Designing an antibody against a sporulation related domain

The sporulation related domain-containing protein from Micromonosporaceae poses a mixed chemical problem. Its surface sets acidic side chains beside oily and aromatic ones, and an antibody has to cover the oily patches without stranding the polar groups next to them.

Target sequence: MPAAEGSWHPRTVNDESGTPPPGYREPALAWAVEYTDERDPGSRFQAGAFTTEAQAQKLLDQLVASGRHEDLWINMIPVHETVEDWEWDR

Starting antibody variable domains: VH: EVQLQESGPGLVKPGGSLSLSCAASGFTFRYYGMSWVRQTPERGLEWVAYISPDGTTRYAPSTVKGRFTVSRDNAKNTLYLQMNSLTSEDTAVYYCAAHGYSRPQPLEYWGQGTLVTVSS VL: DIQMTQSPASLSASVGDRVTITCRASENIGKQVAWYQQKPGKSPKLLVYNAKRLQEGVPSRFSGSGSGTDFSLTISSLQPEDFATYYCQHISIYSITFGSGTKLEIK

Predicted structure:
């Protein structure tokens, strides 16, 4: 697998992919609020993860207002039930 | 190669309706938040609507009156914008745009744009 | 609503010049700013996100800076292909607003 820049990143796939195998389940989506330590630009830390983008955005806005972290973003993380489903989405 | 291609008719009368579509290829569409952004020389870039990978929608305040509806069909890799009760102020180039995969807020990929003209 | 005030509206410069374009947010938005380049007849292209991070493939002569309310995009040595219109944007799914743009023209 290629190295991920601070978060998991699936490979880009052709939208012409075939039919998924029997039993495949689309992943649940998680929304993580992430940041770097300014003293270590290669670092990646998670402030929290949520089941909705709206809640992740709410936390990000609160952290922006507090000034606690400067490099903040939201990372969408697919959460697969099985390795087989993960393999299909690669 | 990522591609976003807008389609739809170019001309409609005031009070009319228009449906725009955007075909996506070269990436896993269902993982990307999508937006519509419009542009005029006078007003520049103006965000119109957002739809998350799971279908949660948000609209710019200028569209708050319920005239526009954004939707997506993940099986068809297609983003839609339904525009109703159009006025001349809705004349613009409309862009389809995809947010970054790991950063769903910035607009990483853009279509070519489609001109919508609302005129008598 | 967050307002993004971009200046100047237009700028004339020569190849090789250093230019700086500014954007001011109506309230503290941390580093939640993106910058876009748009050439005539083309769609916008993302240059910078989170105030200072360069998008993949963007030349290193581009840099972003700022935090809070004041942000800038700097081009250290203009190239012929850099003459375009530049937009800043507040990055938020709840309050997406663009600056009015800065047209960068050949002197």
């Amino acid at each position: 697998m290629p190295a991920a820049e601070g978060s998991w990143h699936p490979r880009t796939v052709n939208d012409e992919s075939g039919t998924p195998p029997p039993g495949y389940r689309e992943p649940a989506l998680a929304w993580a609020v992430e940041y770097t330590d300014e003293r270590d630009p290669g670092s990646r830390f998670q402030a929290g993860a949520f089941t909705t983008e709206a809640q992740a955005q709410k936390l990000l806005d609160q952290l922006v207002a507090s000034g606690r972290h400067e490099d903040l973003w939201i990372n969408m993380i697919p959460v697969h039930e099985t390795v087989e489903d993960w393999e299909w989405d690669r | 190669e990522v591609q976003l291609q807008e389609s739809g008719p170019g001309l409609v009368k005031p009070g009319g309706s228009l449906s725009l579509s955007c075909a996506a290829s070269g990436f896993t569409f269902r993982y990307y938040g999508m937006s519509w952004v419009r542009q005029t020389p006078e007003r520049g870039l103006e965000w119109v609507a957002y739809i998350s990978p799971d279908g949660t929608t948000r609209y710019a305040p200028s569209t708050v009156k319920g005239r526009f509806t954004v939707s997506r069909d993940n099986a068809k890799n297609t983003l839609y914008l339904q525009m109703n009760s159009l006025t001349s102020e809705d004349t613009a180039v409309y862009y389809c745009a995809a947010h970054g995969y790991s950063r769903p807020q910035p607009l990483e990929y853009w279509g070519q744009g489609t001109l919508v003209t609302v005129s008598s | 609503d967050i307002q993004m005030t971009q200046s100047p509206a237009s700028l004339s410069a020569s190849v090789g010049d250093r230019v700086t374009i500014t954007c001011r947010a109506s309230e503290n938005i941390g580093k939640q700013v993106a910058w876009y380049q748009q050439k005539p007849g083309k769609s916008p292209k993302l240059l910078v996100y989170n105030a200072k991070r360069l998008q993949e493939g963007v030349p290193s002569r581009f840099s972003g800076s700022g935090s809070g309310t004041d942000f800038s995009l700097t081009i250290s040595s203009l190239q012929p292909e850099d003459f375009a219109t530049y937009y800043c944007q507040h990055i938020s799914i709840y309050s997406i607003t663009f600056g009015s743009g800065t047209k960068l023209e050949i002197k």

Every structure and binding outcome here is computed by a prediction model, and none is measured. Numbering runs sequentially along each chain, and antibody residues are labelled heavy-chain or light-chain. The starting design has no reliable modelled position on the target, and each variant is made from the best design so far.

Here is the call for heavy-chain tyrosine 50 to phenylalanine, heavy-chain serine 102 to tyrosine and light-chain glycine 30 to asparagine: predicted binding is down. These edits remove a hydroxyl from CDR-H2 and add bulk to CDR-H3 and CDR-L1. Neither design docks convincingly, so contacts cannot explain the drop, and the starting design stays.

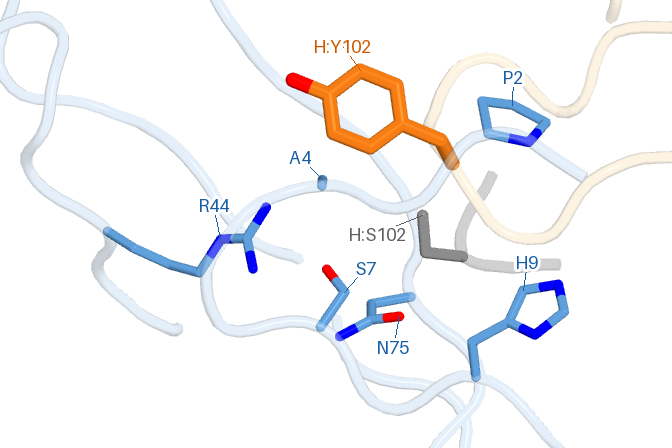
Heavy-chain serine 102 to tyrosine near target Ser7, His9, Arg44 and Asn75, with the old side chain gray, the new one orange and target residues blue. Each close-up shows one of several predicted models, with close polar atoms joined by dashes; the text follows the consensus of the predictions, so the two can differ.

For heavy-chain arginine 58 to tyrosine with light-chain glutamine 32 to phenylalanine, predicted binding is about unchanged. The new rings in CDR-H2 and CDR-L1 still leave the antibody without a settled position, and neither is kept.

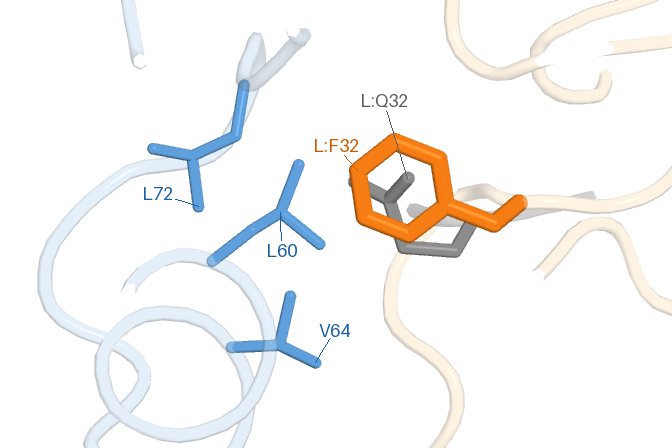
Light-chain glutamine 32 to phenylalanine, with target Leu60, Val64 and Leu72.

It seems that heavy-chain phenylalanine 27 to isoleucine with heavy-chain tyrosine 31 to serine is unfavorable to predicted binding. CDR-H1 gives up two aromatic rings, but there are no dependable contacts to say why that costs anything. Both edits are dropped.

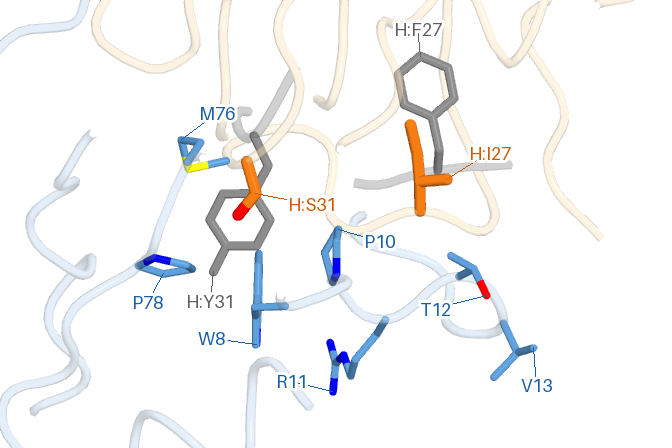
Heavy-chain tyrosine 31 to serine and phenylalanine 27 to isoleucine, with target Trp8, Pro10, Met76 and Pro78.

There is reason to expect that heavy-chain threonine 28 to arginine with light-chain tyrosine 94 to serine makes binding stronger. A defined complex now appears. Heavy-chain Arg28, in CDR-H1, forms salt bridges with target Asp15 and Asp89, while light-chain Ser94, in CDR-L3, only grazes target Gln57. A long cation suits those carboxylates, though either edit could be responsible. Both go forward.

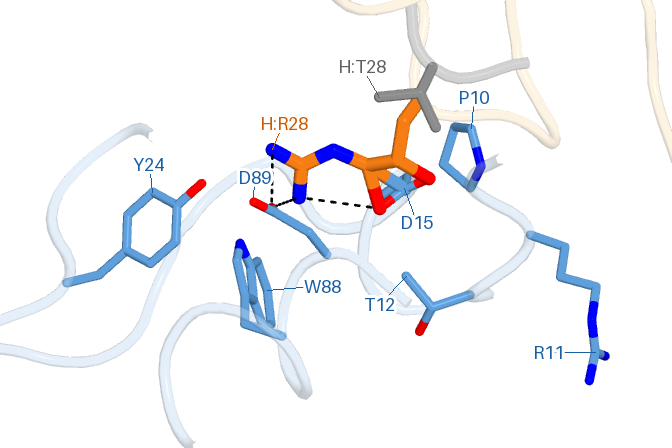
Heavy-chain threonine 28 to arginine, with target Asp15, Tyr24, Trp88 and Asp89.

The call for heavy-chain glycine 26 to lysine, light-chain glutamine 32 to lysine and light-chain tyrosine 49 to asparagine is that predicted binding falls. The docking becomes uncertain again. Before the edits, light-chain Gln32 hydrogen bonds to the backbone of target Leu72, heavy-chain Gly26 brushes target Glu16, and light-chain Tyr49, in the framework, has no lasting contact. Losing the glutamine's bond is one possible cause. The edits are discarded.

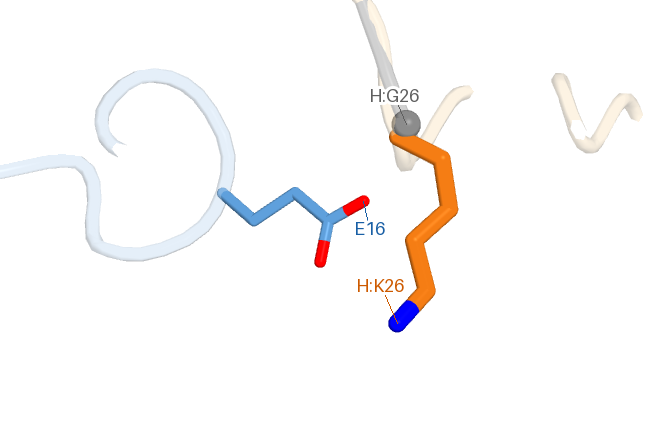
Heavy-chain glycine 26 to lysine near target Glu16, with the variant laid onto the earlier design's pose.

With heavy-chain tyrosine 32 to phenylalanine and heavy-chain arginine 103 to tyrosine, predicted binding is greatly weakened. Heavy-chain Arg103 in CDR-H3 starts out against target Trp73, a pairing that can benefit from a cation's attraction to an aromatic face. Heavy-chain Tyr32 only skims target Pro10. The variant has no reliable placement, perhaps because the arginine is gone, and is set aside.

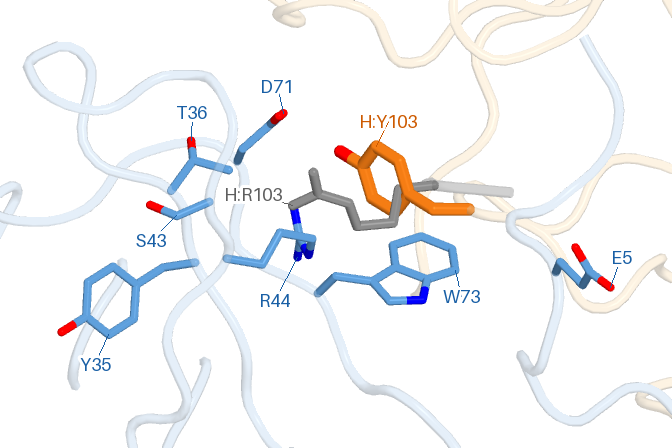
Heavy-chain arginine 103 to tyrosine, with target Tyr35, Asp71 and Trp73.

Heavy-chain tyrosine 101 to methionine with light-chain serine 92 to proline seems inconsequential for predicted binding. The antibody shifts, and heavy-chain position 101 trades packing against target Pro10 for a light touch on Met76. Light-chain position 92 gains faint contact with target Gln57 and Asp61, while neighboring light-chain Ile93 loses its backbone hydrogen bond to Gln57. Neither edit is kept.

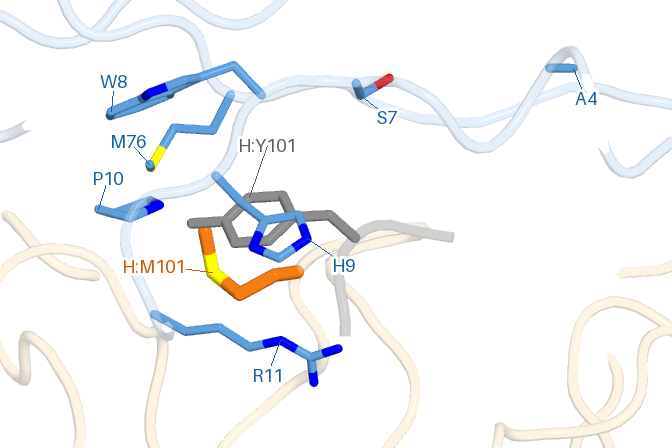
Heavy-chain tyrosine 101 to methionine, with target Trp8, His9, Pro10 and Met76.

Heavy-chain tyrosine 101 to leucine with light-chain arginine 53 to histidine is expected to make binding stronger. The leucine preserves the nonpolar contact with target Pro10, and the histidine, in CDR-L2, gives up a marginal one with target Glu5. As the antibody shifts, heavy-chain Tyr31 loses its packing on target Pro78 and light-chain Ile93 its bond to target Gln57. These contacts do not explain the gain. Both edits go forward.

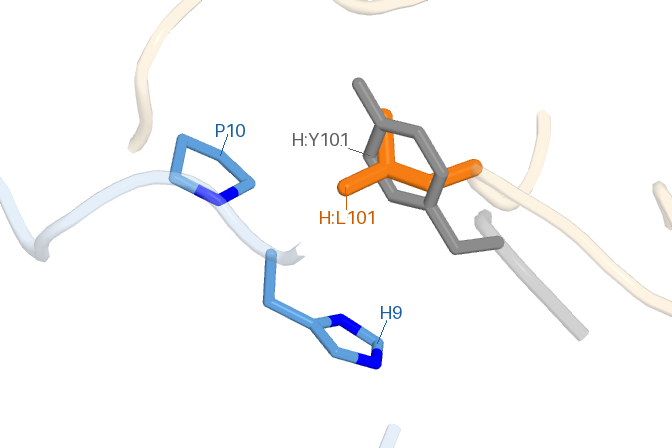
Heavy-chain tyrosine 101 to leucine near target His9 and Pro10, with the old binder laid onto the new pose.

Here is the call for heavy-chain proline 104 to threonine: predicted binding is up. The proline, in CDR-H3, has no persistent contact. The threonine hydrogen bonds to target Glu53, packs against Ile74 and Met76, and pairs backbone to backbone with Ile74. Heavy-chain Leu101 gains a similar pairing with target Met76, and heavy-chain Gln105 bonds to target Gln57, although the light chain loses two hydrogen bonds. Proline lacks a backbone NH, so replacing it plausibly lets the loop lie along the target's strand. This edit is kept.

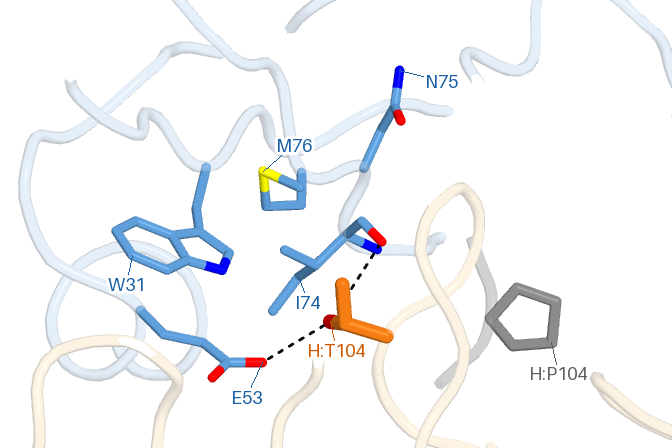
Heavy-chain proline 104 to threonine near target Glu53, Ile74, Asn75 and Met76, with the old binder laid onto the new pose.

For heavy-chain serine 52 to arginine with heavy-chain serine 102 to glycine, predicted binding is much weaker. The arginine turns a faint CDR-H2 contact with target Glu53 into a salt bridge, but heavy-chain Thr104 loses its bond to that glutamate, and heavy-chain Arg28 its bridge to target Asp89. The glycine still grazes target Trp73, Ile74 and Asn75. The arginine may displace a useful partner, or the glycine may loosen CDR-H3. Neither is kept.

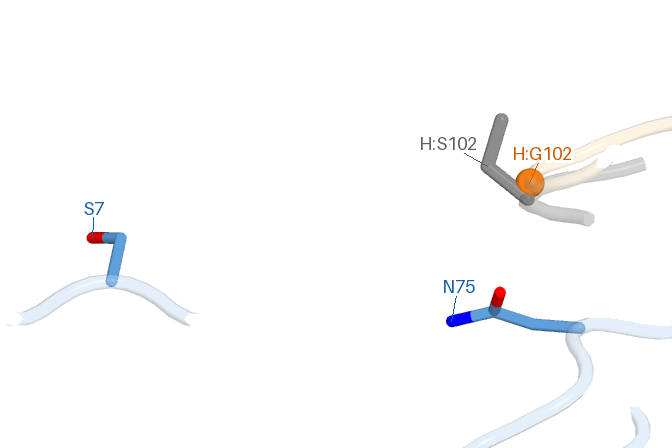
Heavy-chain serine 102 to glycine, with target Ser7 and Asn75.

It seems that heavy-chain serine 52 to isoleucine with light-chain tyrosine 49 to arginine is strongly unfavorable to predicted binding. The original residues only brush target Glu53 and Met1, respectively, yet the variant has no dependable docking. Heavy-chain position 52 may have little room, although both larger residues tried there come with another edit. The best design so far stays.

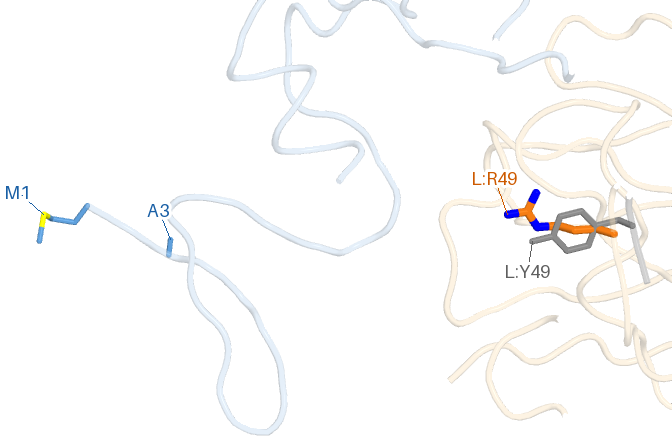
Light-chain tyrosine 49 to arginine, with target Met1 and Ala3.

There is reason to expect that heavy-chain phenylalanine 27 to proline, heavy-chain serine 102 to asparagine and light-chain isoleucine 91 to leucine together strengthen binding. The first and third positions make no steady contact before or after, and the asparagine grazes target Trp73, Ile74 and Asn75 much as serine does. Heavy-chain Arg28 loses target Val13 and Asp89, and heavy-chain Leu101 leaves target Pro10. Contacts offer no explanation, though loop shape might. All three edits go forward.

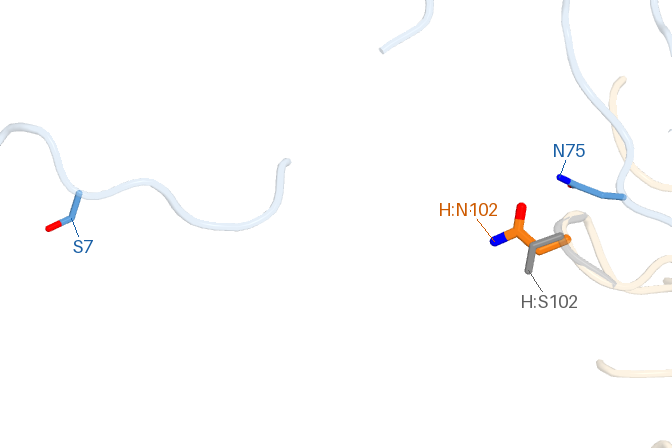
Heavy-chain serine 102 to asparagine, with target Ser7 and Asn75.

The call for heavy-chain leucine 101 to tyrosine is that predicted binding is flat. The ring adds packing against target Trp8, His9 and Pro10, and the backbone bond to Met76 survives. That suggests the backbone matters more here than extra side-chain contact. Leucine stays.

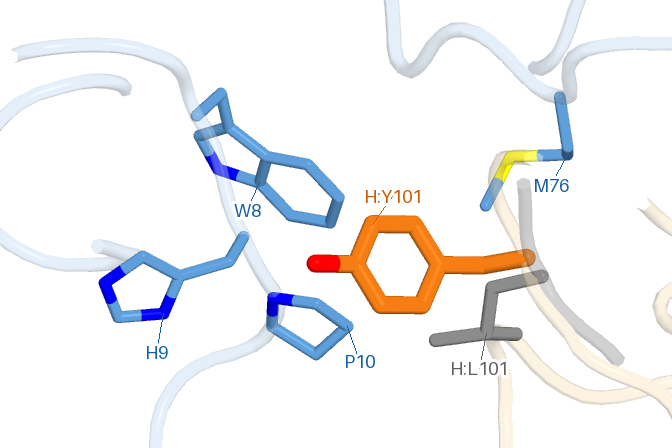
Heavy-chain leucine 101 to tyrosine, with target Trp8, His9, Pro10 and Met76.

With heavy-chain tyrosine 31 to glycine and light-chain serine 92 to aspartate, predicted binding is sharply weakened. The tyrosine covers target Pro27, Leu29, Met76 and Pro78 and hydrogen bonds to Asp89, whereas glycine just reaches Met76. The aspartate replaces a slight contact with target Gln57 with a negative charge near Asp61. The antibody shifts, and heavy-chain Thr104 loses its bond to target Glu53. Lost packing and repulsion could both contribute, and the edits are dropped.

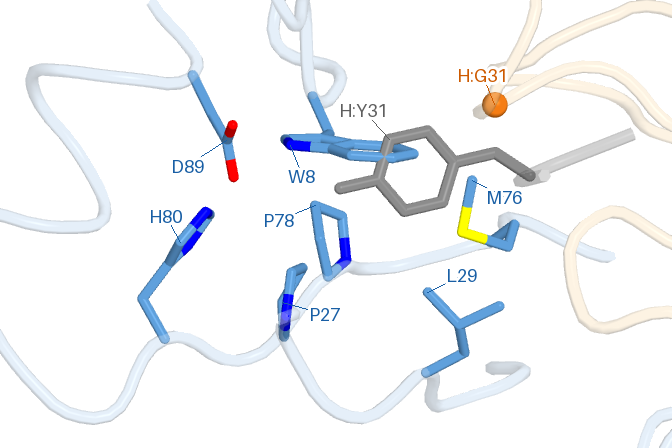
Heavy-chain tyrosine 31 to glycine, with target Pro27, Leu29, Met76, Pro78 and Asp89.

Heavy-chain tyrosine 31 to arginine seems to make little difference to predicted binding. Arginine keeps the packing against target Pro27 and Met76, gives up Leu29 and Pro78, and forms salt bridges with Glu26 and Asp89. Charge pairing apparently offsets the lost nonpolar contact. Tyrosine stays.

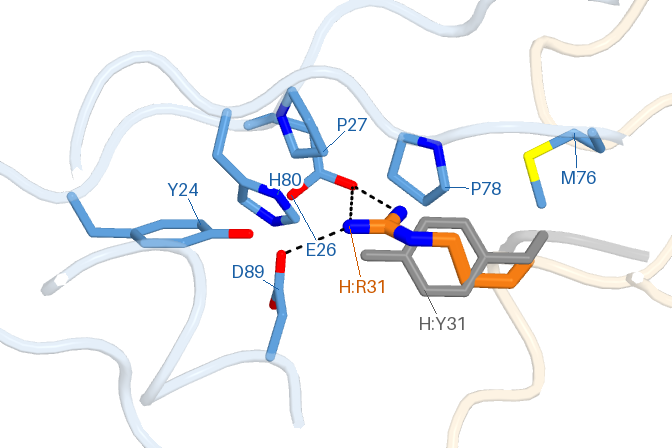
Heavy-chain tyrosine 31 to arginine, with target Glu26, Pro27, Met76, Pro78 and Asp89.

The overall best design carries heavy-chain Pro27, Arg28, Leu101, Asn102 and Thr104, with light-chain His53, Leu91 and Ser94. It is predicted to bind far better than the start, through a confidently modelled interface.

Final sequences: VH: EVQLQESGPGLVKPGGSLSLSCAASGPRFRYYGMSWVRQTPERGLEWVAYISPDGTTRYAPSTVKGRFTVSRDNAKNTLYLQMNSLTSEDTAVYYCAAHGLNRTQPLEYWGQGTLVTVSS VL: DIQMTQSPASLSASVGDRVTITCRASENIGKQVAWYQQKPGKSPKLLVYNAKHLQEGVPSRFSGSGSGTDFSLTISSLQPEDFATYYCQHLSISSITFGSGTKLEIK

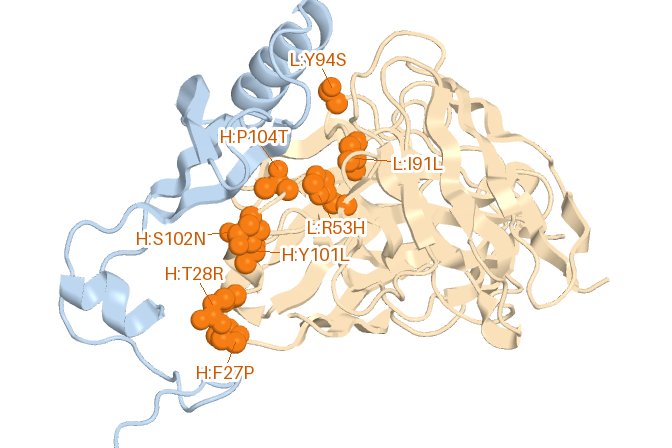
The final complex, with the target pale blue, the antibody pale orange and side chains that differ from the start as orange spheres.

The predictions favor a CDR-H3 that pairs its backbone with target Ile74 and Met76. Threonine at heavy-chain 104 is the one gain traced to a single edit, while heavy-chain 101 accepts leucine or tyrosine. Heavy-chain Arg103 rests on target Trp73, and heavy-chain Gln105 bonds to target Gln57. Heavy-chain 31 suits a large side chain that both packs and reaches target Asp89, as tyrosine and arginine do. Heavy-chain Arg30 pairs with target Glu26 and Asp89, heavy-chain Pro53 covers target Leu29 and Trp31, and heavy-chain Tyr50 offers a hydroxyl to target Glu53.

The light chain supplies mostly polar partners: Lys31 for target Glu70, Asn50 and His53 for target Asp71, and Gln32 for the backbone of target Leu72, with Ile93 packing against target Glu53. The models disfavor proline at heavy-chain 104. Less certainly, since these edits come in combinations, they argue against a tiny residue at heavy-chain 31, bulk at heavy-chain 52, replacing heavy-chain Arg103, and a negative charge beside target Asp61.